Side-chain swaps in a nanobody against a Brucella nuclease

The target was the putative pre-16S rRNA nuclease of Brucella melitensis biotype 2.

Target sequence: MATAEIEEIPALLKPGQTVAGLDLGTKTIGLAVSDLGLSFAHPRPVIKRVKFTIDAQVLLKALETDKVGVIVIGLPMNMDGTAGPRVQATRAFVRTMQPLTDLPFVFWDERLSTVAAERALIGMDVSRGKRADRIDSAAAAFILQGALDRLHMMRRNDYDAG

Starting nanobody, numbered sequentially along the chain: DVQLVESGGGLVQAGGSLRLSCAASGFTFSDSNMYWGRQAPGKGREWVSDIGAKTGSTYYASSVKGRFTISRDNAKNTLYLQMNNLKPEDTALYYCVKEWLTDDYEPFEVWGQGTQVTVSS

Folding the sequences together gives this model.
Amino acid sequence: MATAEIEEIPALLKPGQTVAGLDLGTKTIGLAVSDLGLSFAHPRPVIKRVKFTIDAQVLLKALETDKVGVIVIGLPMNMDGTAGPRVQATRAFVRTMQPLTDLPFVFWDERLSTVAAERALIGMDVSRGKRADRIDSAAAAFILQGALDRLHMMRRNDYDAG
Amino acid sequence: DVQLVESGGGLVQAGGSLRLSCAASGFTFSDSNMYWGRQAPGKGREWVSDIGAKTGSTYYASSVKGRFTISRDNAKNTLYLQMNNLKPEDTALYYCVKEWLTDDYEPFEVWGQGTQVTVSS
Repeated sequence: MATAEIEEIPALLKPGQTVAGLDLGTKTIGLAVSDLGLSFAHPRPVIKRVKFTIDAQVLLKALETDKVGVIVIGLPMNMDGTAGPRVQATRAFVRTMQPLTDLPFVFWDERLSTVAAERALIGMDVSRGKRADRIDSAAAAFILQGALDRLHMMRRNDYDAG
Repeated sequence: DVQLVESGGGLVQAGGSLRLSCAASGFTFSDSNMYWGRQAPGKGREWVSDIGAKTGSTYYASSVKGRFTISRDNAKNTLYLQMNNLKPEDTALYYCVKEWLTDDYEPFEVWGQGTQVTVSS
């Protein structure tokens, strides 16, 4: 289980490290990575799921390449607040990844961005656009951007409140 | 067969402490990530804390962070939860859990029978 809270992310990062966003799909693992300023999420190519053992090493190598220091992963909660089978699979994925890496995980509740997420998903017809090599991790980028926006708002609120 | 047997629950006043234990058998405990879950009356199951096998990294739900401490003794195949400054909202059936993902991404969980913790105000 990832146990770091979103507000802990700045303290968990070392100089030069980025934040990753993950989207655990049924066929793919979506990946996005932040800039050093923690302002913008940039999608990376999806990792096609084959076997967990293989896919974990591909993922860890990609995270090392981008100097990731914290992983944000989406929790696909049902809209009524209950946890479905995808949430259970996501938690099991994180627990199985934890012995393979020292990187902390942060869960992101995907419901926090419902309208924007729905528009992004509706507007995404890239596979129908006939370019398979253009399949990007748009959902992972959305998850990460939501977390980065939350971090930005918390820092502004602390500064403005003081 | 995987077996998880919790103990150490009981009735305690608010502000008190308890230490839960989980005796594990039927698998290589030292290679396994372990966690504590709980279920309060009329509520769903809630993750409480986990501990990694390789690094020993510990993680806590925000509701218990700073009050609870998870630990393991690999020589005794035992998982522990030290609970300090207990609150009435900590009242629940506490479970030791082994969870993993297969190579085909199938999640498995094994839960113990649980040990009851009741915190009176």

All structures and outcomes here were predicted by computation, and none was checked by experiment.

The first mutant put glutamine in place of the binder's Tyr35 and threonine in place of its Asp103. Tyr35, in CDR1, had rested against target Arg95, while Asp103, in CDR3, had touched target Lys51 and hydrogen-bonded to Phe52 and Thr53. The mutant was likely a far looser binder than the starting design, which remained the running best. It could not be placed reliably on the target. Losing the aspartate's hydrogen bonds was a plausible cause, but the swaps were never separated.

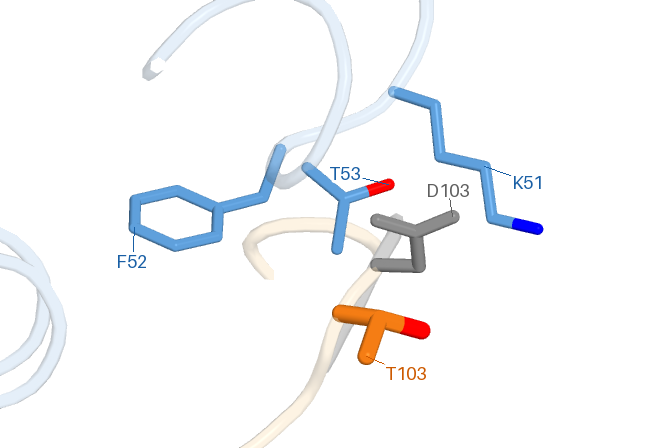
Threonine in place of binder Asp103, with the old side chain gray, the new one orange, and target Lys51, Phe52 and Thr53 blue. Dashes in these pictures mark polar contacts in a single prediction; only those that persist from model to model count as bonds in the text.

Next came isoleucine in place of Leu101, a CDR3 residue nestled among target Phe52, Ala92, Phe93 and Thr96. With this swap, predicted affinity stayed about where it was, and leucine was retained. Isoleucine reached the same residues and added a backbone hydrogen bond to Thr96, while contacts elsewhere were both gained and lost. In this background, the largely hydrophobic patch seemed to accept either isomer.

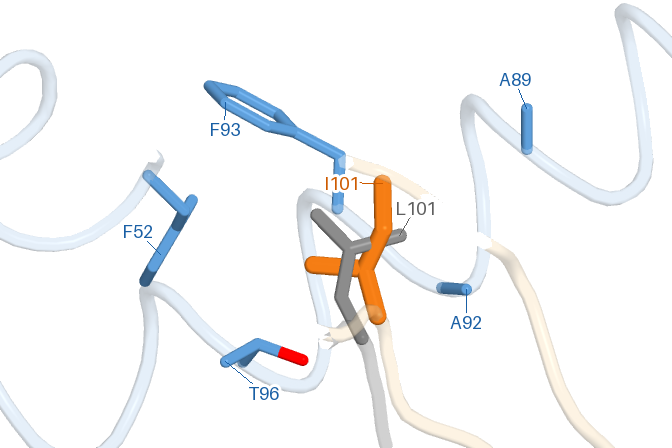
Isoleucine in place of binder Leu101, with target Phe52, Ala92, Phe93 and Thr96.

In CDR2, tyrosine went in place of Asp50, which had formed a salt bridge with target Arg95. Taken alone, this swap was predicted to make binding far less tight, and it was dropped. No dependable pose emerged. Tyrosine removed the negative charge and added a bulky ring, either of which could have disrupted the pairing with arginine.

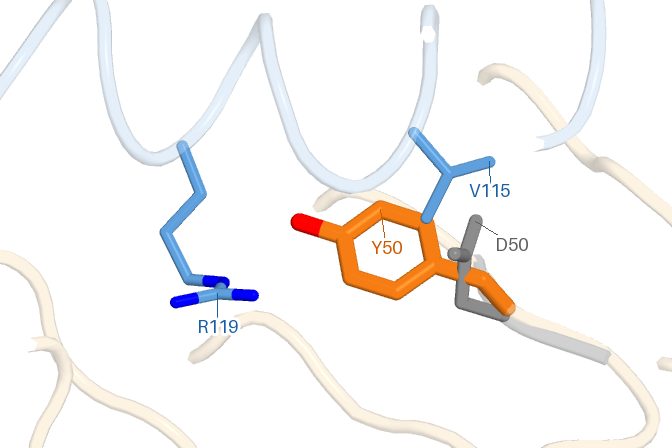
Tyrosine in place of binder Asp50, with the old binder laid onto the new pose and target Val115 and Arg119 drawn.

Lysine was then tried in place of Tyr105. This CDR3 tyrosine had lain against target Leu24, Arg49, Phe52, Asp55 and Phe93, with a hydrogen bond to Asp55. The prediction: a far worse binder, so tyrosine stayed. The complex was too uncertain to read, but a flexible, charged chain probably could not replace a broad ring beside the target's phenylalanines.

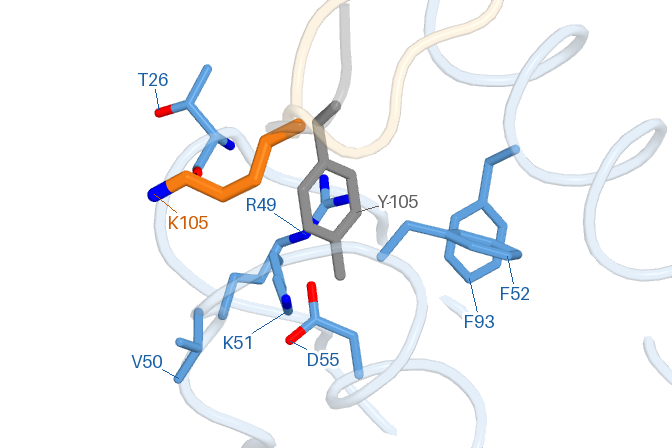
Lysine in place of binder Tyr105, with target Arg49, Phe52, Asp55 and Phe93.

Another mutant combined tyrosine in place of binder Asp50 with tryptophan in place of Glu99 in CDR3. Both acids had formed salt bridges with target Arg95, and Glu99 had also touched target Ala92. If these swaps were made, the modelling suggested, binding would be severely compromised, and neither was kept. There was no trustworthy pose. The tyrosine had already done comparable harm alone, so the tryptophan's effect remained unknown.

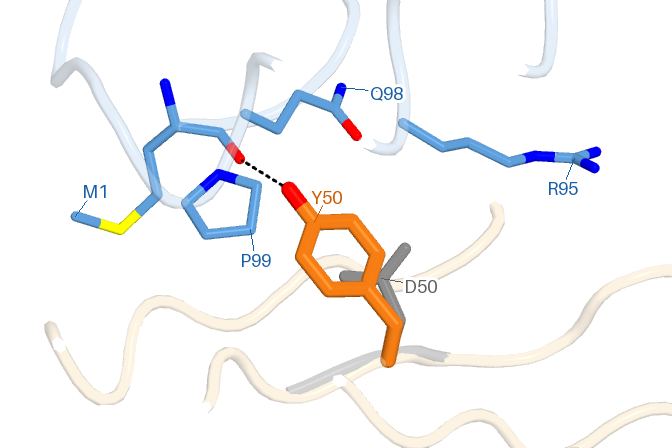
Tyrosine in place of binder Asp50, with the old binder laid onto the new pose and target Met1, Arg95, Gln98 and Pro99 drawn.

Valine in place of Asp104 changed the CDR3 residue that had made a salt bridge with target Lys51. Predicted binding came out far looser than for the running best, and the aspartate stayed. The nanobody found no convincing position. The charge pair presumably mattered, although a branched valine might also have distorted the loop.

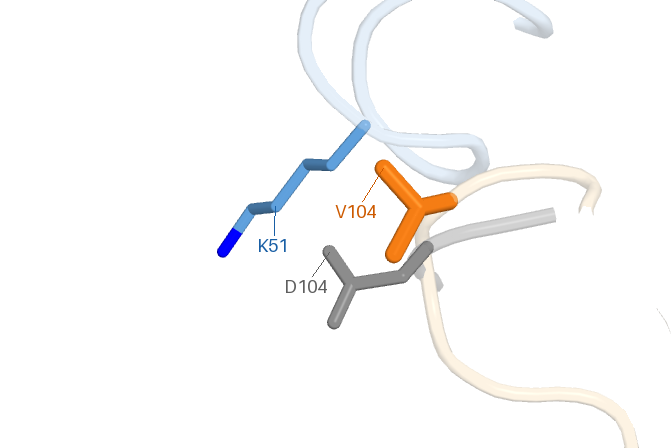
Valine in place of binder Asp104, with target Lys51.

Further along CDR3, valine went in place of Pro107, which had touched target Ala89. With this swap, predicted affinity rose, and the mutant became the running best. Valine kept Ala89 and also reached target Ala92, though binder Tyr105 lost touch with target Leu24. The alanines sat about a helical turn apart, offering a shallow nonpolar surface that a compact, branched side chain probably covered well.

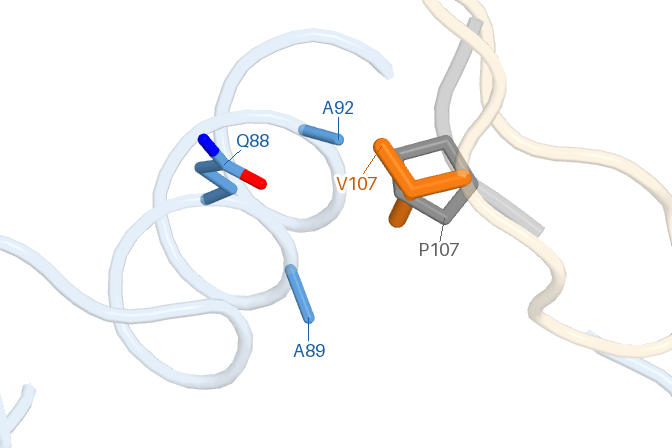
Valine in place of binder Pro107, with target Gln88, Ala89 and Ala92.

Onto that design came glycine in place of Ala53, in CDR2, and glutamine in place of Glu99. Ala53 had made no consistent target contact, and Glu99 by this stage only leaned on target Ala92. Taken together, the swaps were expected to give tighter binding, and both were carried forward. Glutamine still touched Ala92 and glycine still had no regular partner, so the contacts did not explain the gain, and neither swap could be credited alone.

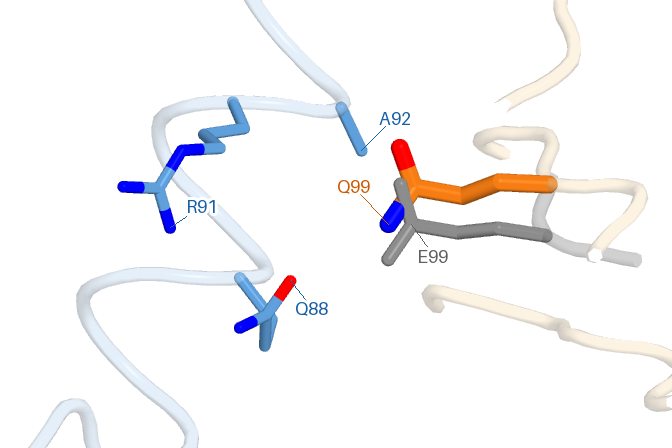
Glutamine in place of binder Glu99, with target Gln88, Arg91 and Ala92.

Aspartate was next put in place of Thr55, a CDR2 residue lying against target Gln98 and Pro99. The computed result: a worse binder, and threonine was retained. Aspartate only grazed target Arg95 and Gln98. Binder Asp50 gained a salt bridge to target Arg91, but binder Tyr59 and Gln99 lost their respective contacts with target Thr3 and Ala92. A carboxylate, which favors water, probably suited the uncharged patch less well than threonine had.

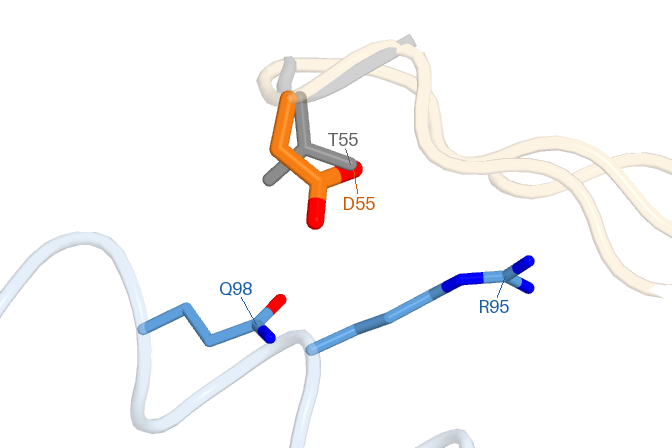
Aspartate in place of binder Thr55, with the old binder laid onto the new pose and target Arg95 and Gln98 drawn.

Glutamate then went in place of binder Tyr105, whose ring still met target Arg49, Phe52 and Phe93 and which still hydrogen-bonded to Asp55. Were this swap made, binding would be expected to suffer greatly, so it was discarded. No reliable complex was obtained. Repulsion from Asp55 may have contributed, but since lysine had also fared badly, loss of the tyrosine's packing was the simpler explanation.

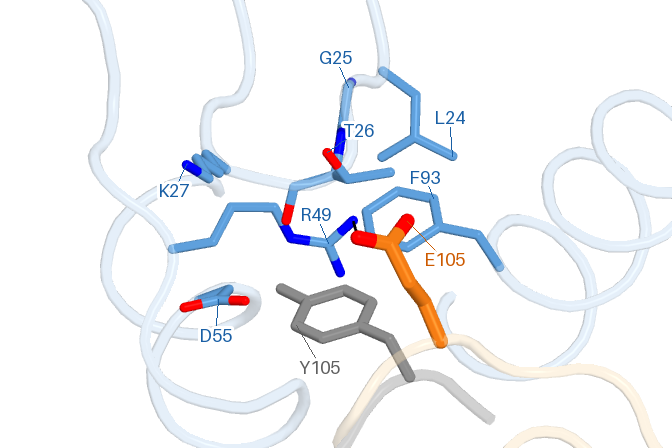
Glutamate in place of binder Tyr105, with target Leu24, Arg49, Asp55 and Phe93.

Methionine in place of binder Val107 lengthened the side chain covering target Ala89 and Ala92. This mutant was modelled as a looser binder than the running best, and valine stayed. Methionine touched target Gln88 and Ala92 but left Ala89, and among other shifts binder Leu101 lost target Phe52 and Thr96. The longer chain may have nudged CDR3 out of its seat.

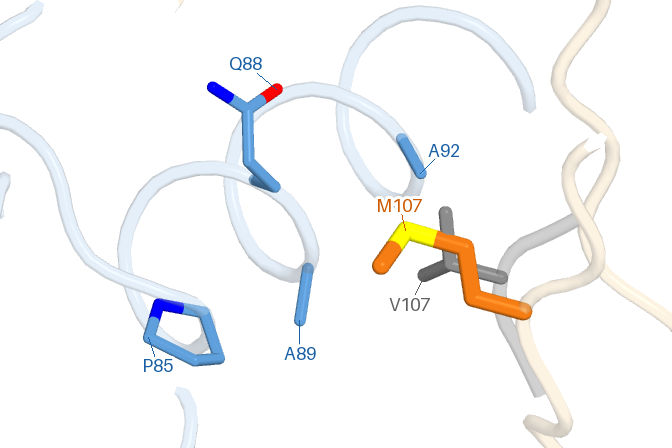
Methionine in place of binder Val107, with target Pro85, Gln88, Ala89 and Ala92.

The following mutant carried tryptophan in place of Asn33, in CDR1, and leucine in place of Thr58, in CDR2. Asn33 had touched target Arg95 and hydrogen-bonded to its backbone, while Thr58 had only brushed target Ala2, Thr3 and Arg95. With the pair, computed affinity fell, and neither was adopted. Tryptophan preserved the Arg95 contacts and added target Gln98, while leucine made no lasting contact. Binder Tyr59, Gln99 and Leu101 each lost a partner, which perhaps outweighed the new contacts, though the blame could not be divided between the swaps.

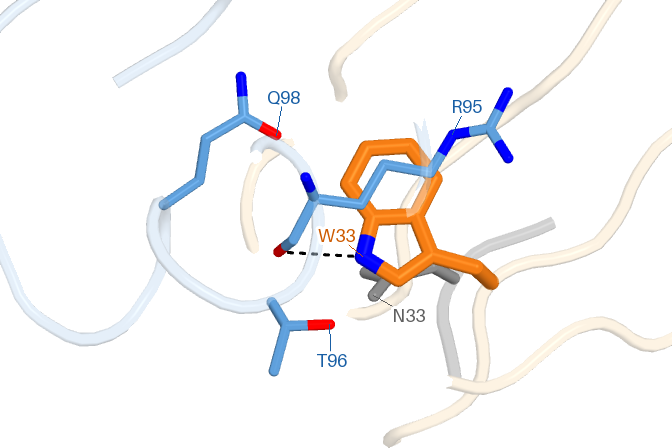
Tryptophan in place of binder Asn33, with target Arg95, Thr96 and Gln98.

Proline in place of binder Val107 restored the original residue where valine had spanned target Ala89 and Ala92. On its own, this reversal was predicted to bind less tightly than the running best, so valine remained. Proline touched target Gln88 and Ala89 but missed Ala92, and new hydrogen bonds from binder Asn33 apparently did not compensate. Of the residues tried here, only valine covered both alanines, which was probably its advantage.

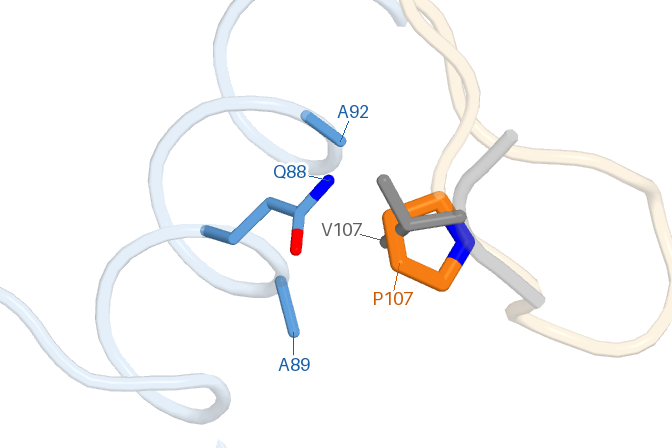
Proline in place of binder Val107, with target Gln88, Ala89 and Ala92.

Isoleucine in place of binder Leu101 was tried again in the updated background, where leucine still contacted target Phe52, Ala92, Phe93 and Thr96. The prediction this time: a worse binder, and leucine was kept. Isoleucine held Ala92 and Thr96 but lost both phenylalanines. Branching closer to the backbone seemed tolerable only when the surrounding loop still let it reach those rings.

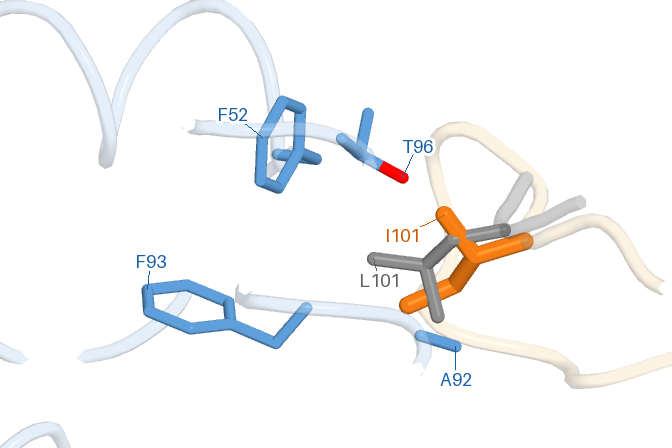
Isoleucine in place of binder Leu101, with target Phe52, Ala92, Phe93 and Thr96.

Histidine then went in place of Phe108, a CDR3 residue with no persistent target contact. If this swap were made, binding would be expected to improve, and the mutant became the running best. Histidine did not engage the target either, but binder Tyr105 gained a contact with target Lys51. An indirect effect on loop shape was possible, although the same contact had appeared in the preceding mutant and could not alone explain the gain.

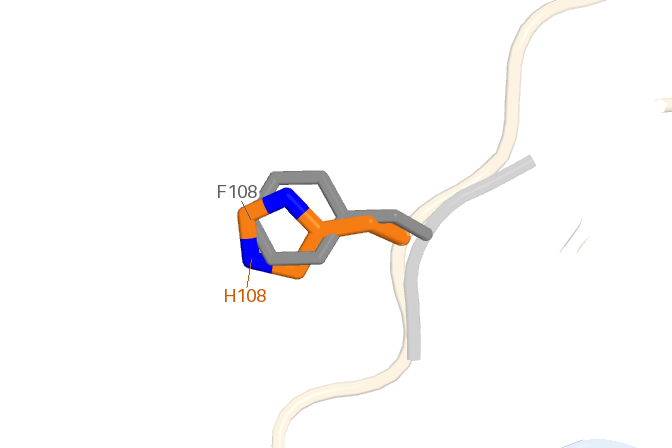
Histidine in place of binder Phe108, with no target residue near enough to draw.

Isoleucine was put in place of binder Gln99, which had rested on target Ala92. Modelled binding was looser than for the running best, and glutamine stayed. Isoleucine only skimmed target Gln88 and Ala92, and binder Thr55, Tyr59 and Leu101 lost target Pro99, Thr3 and Ala92, respectively. A shorter, branched side chain may have fitted less well than the longer, polar glutamine.

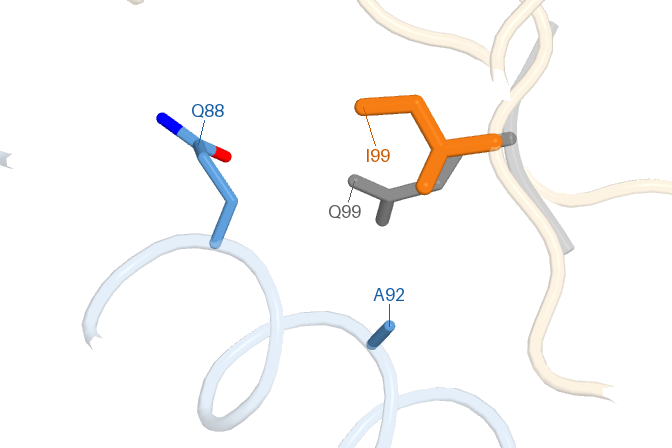
Isoleucine in place of binder Gln99, with target Gln88 and Ala92.

The best design overall carried glycine in place of Ala53, glutamine in place of Glu99, valine in place of Pro107 and histidine in place of Phe108. It was predicted to bind far better than the start, with moderate confidence in its modelled interface.

Final sequence: DVQLVESGGGLVQAGGSLRLSCAASGFTFSDSNMYWGRQAPGKGREWVSDIGGKTGSTYYASSVKGRFTISRDNAKNTLYLQMNNLKPEDTALYYCVKQWLTDDYEVHEVWGQGTQVTVSS

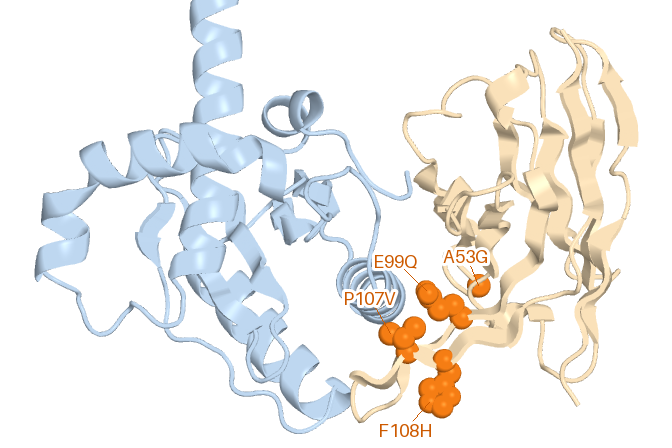
The whole final complex, with the target pale blue, the binder pale orange and the side chains that differ from the start as orange spheres.

For this target, the predictions favored a CDR3 with closely fitted nonpolar side chains: leucine at 101 and tyrosine at 105 against target Phe52 and Phe93, the tyrosine also bonding to Asp55, and a compact valine at 107 across target Ala89 and Ala92. Around these, they favored binder aspartates at 50 and 104, paired with target Arg95 and Lys51, and an uncharged threonine at 55 against target Gln98 and Pro99. Histidine at binder position 108 helped without a steady contact. Binder Asp103, hydrogen-bonded to target Phe52 and Thr53, also looked worth keeping, as did the binder's Gly53 and Gln99, though that evidence came mostly from paired swaps.

On the binder, the predictions argued against removing the acids at 50 or 104, putting either charge at 105 or an acid at 55, using methionine or proline at 107, and placing isoleucine at 99 or 101.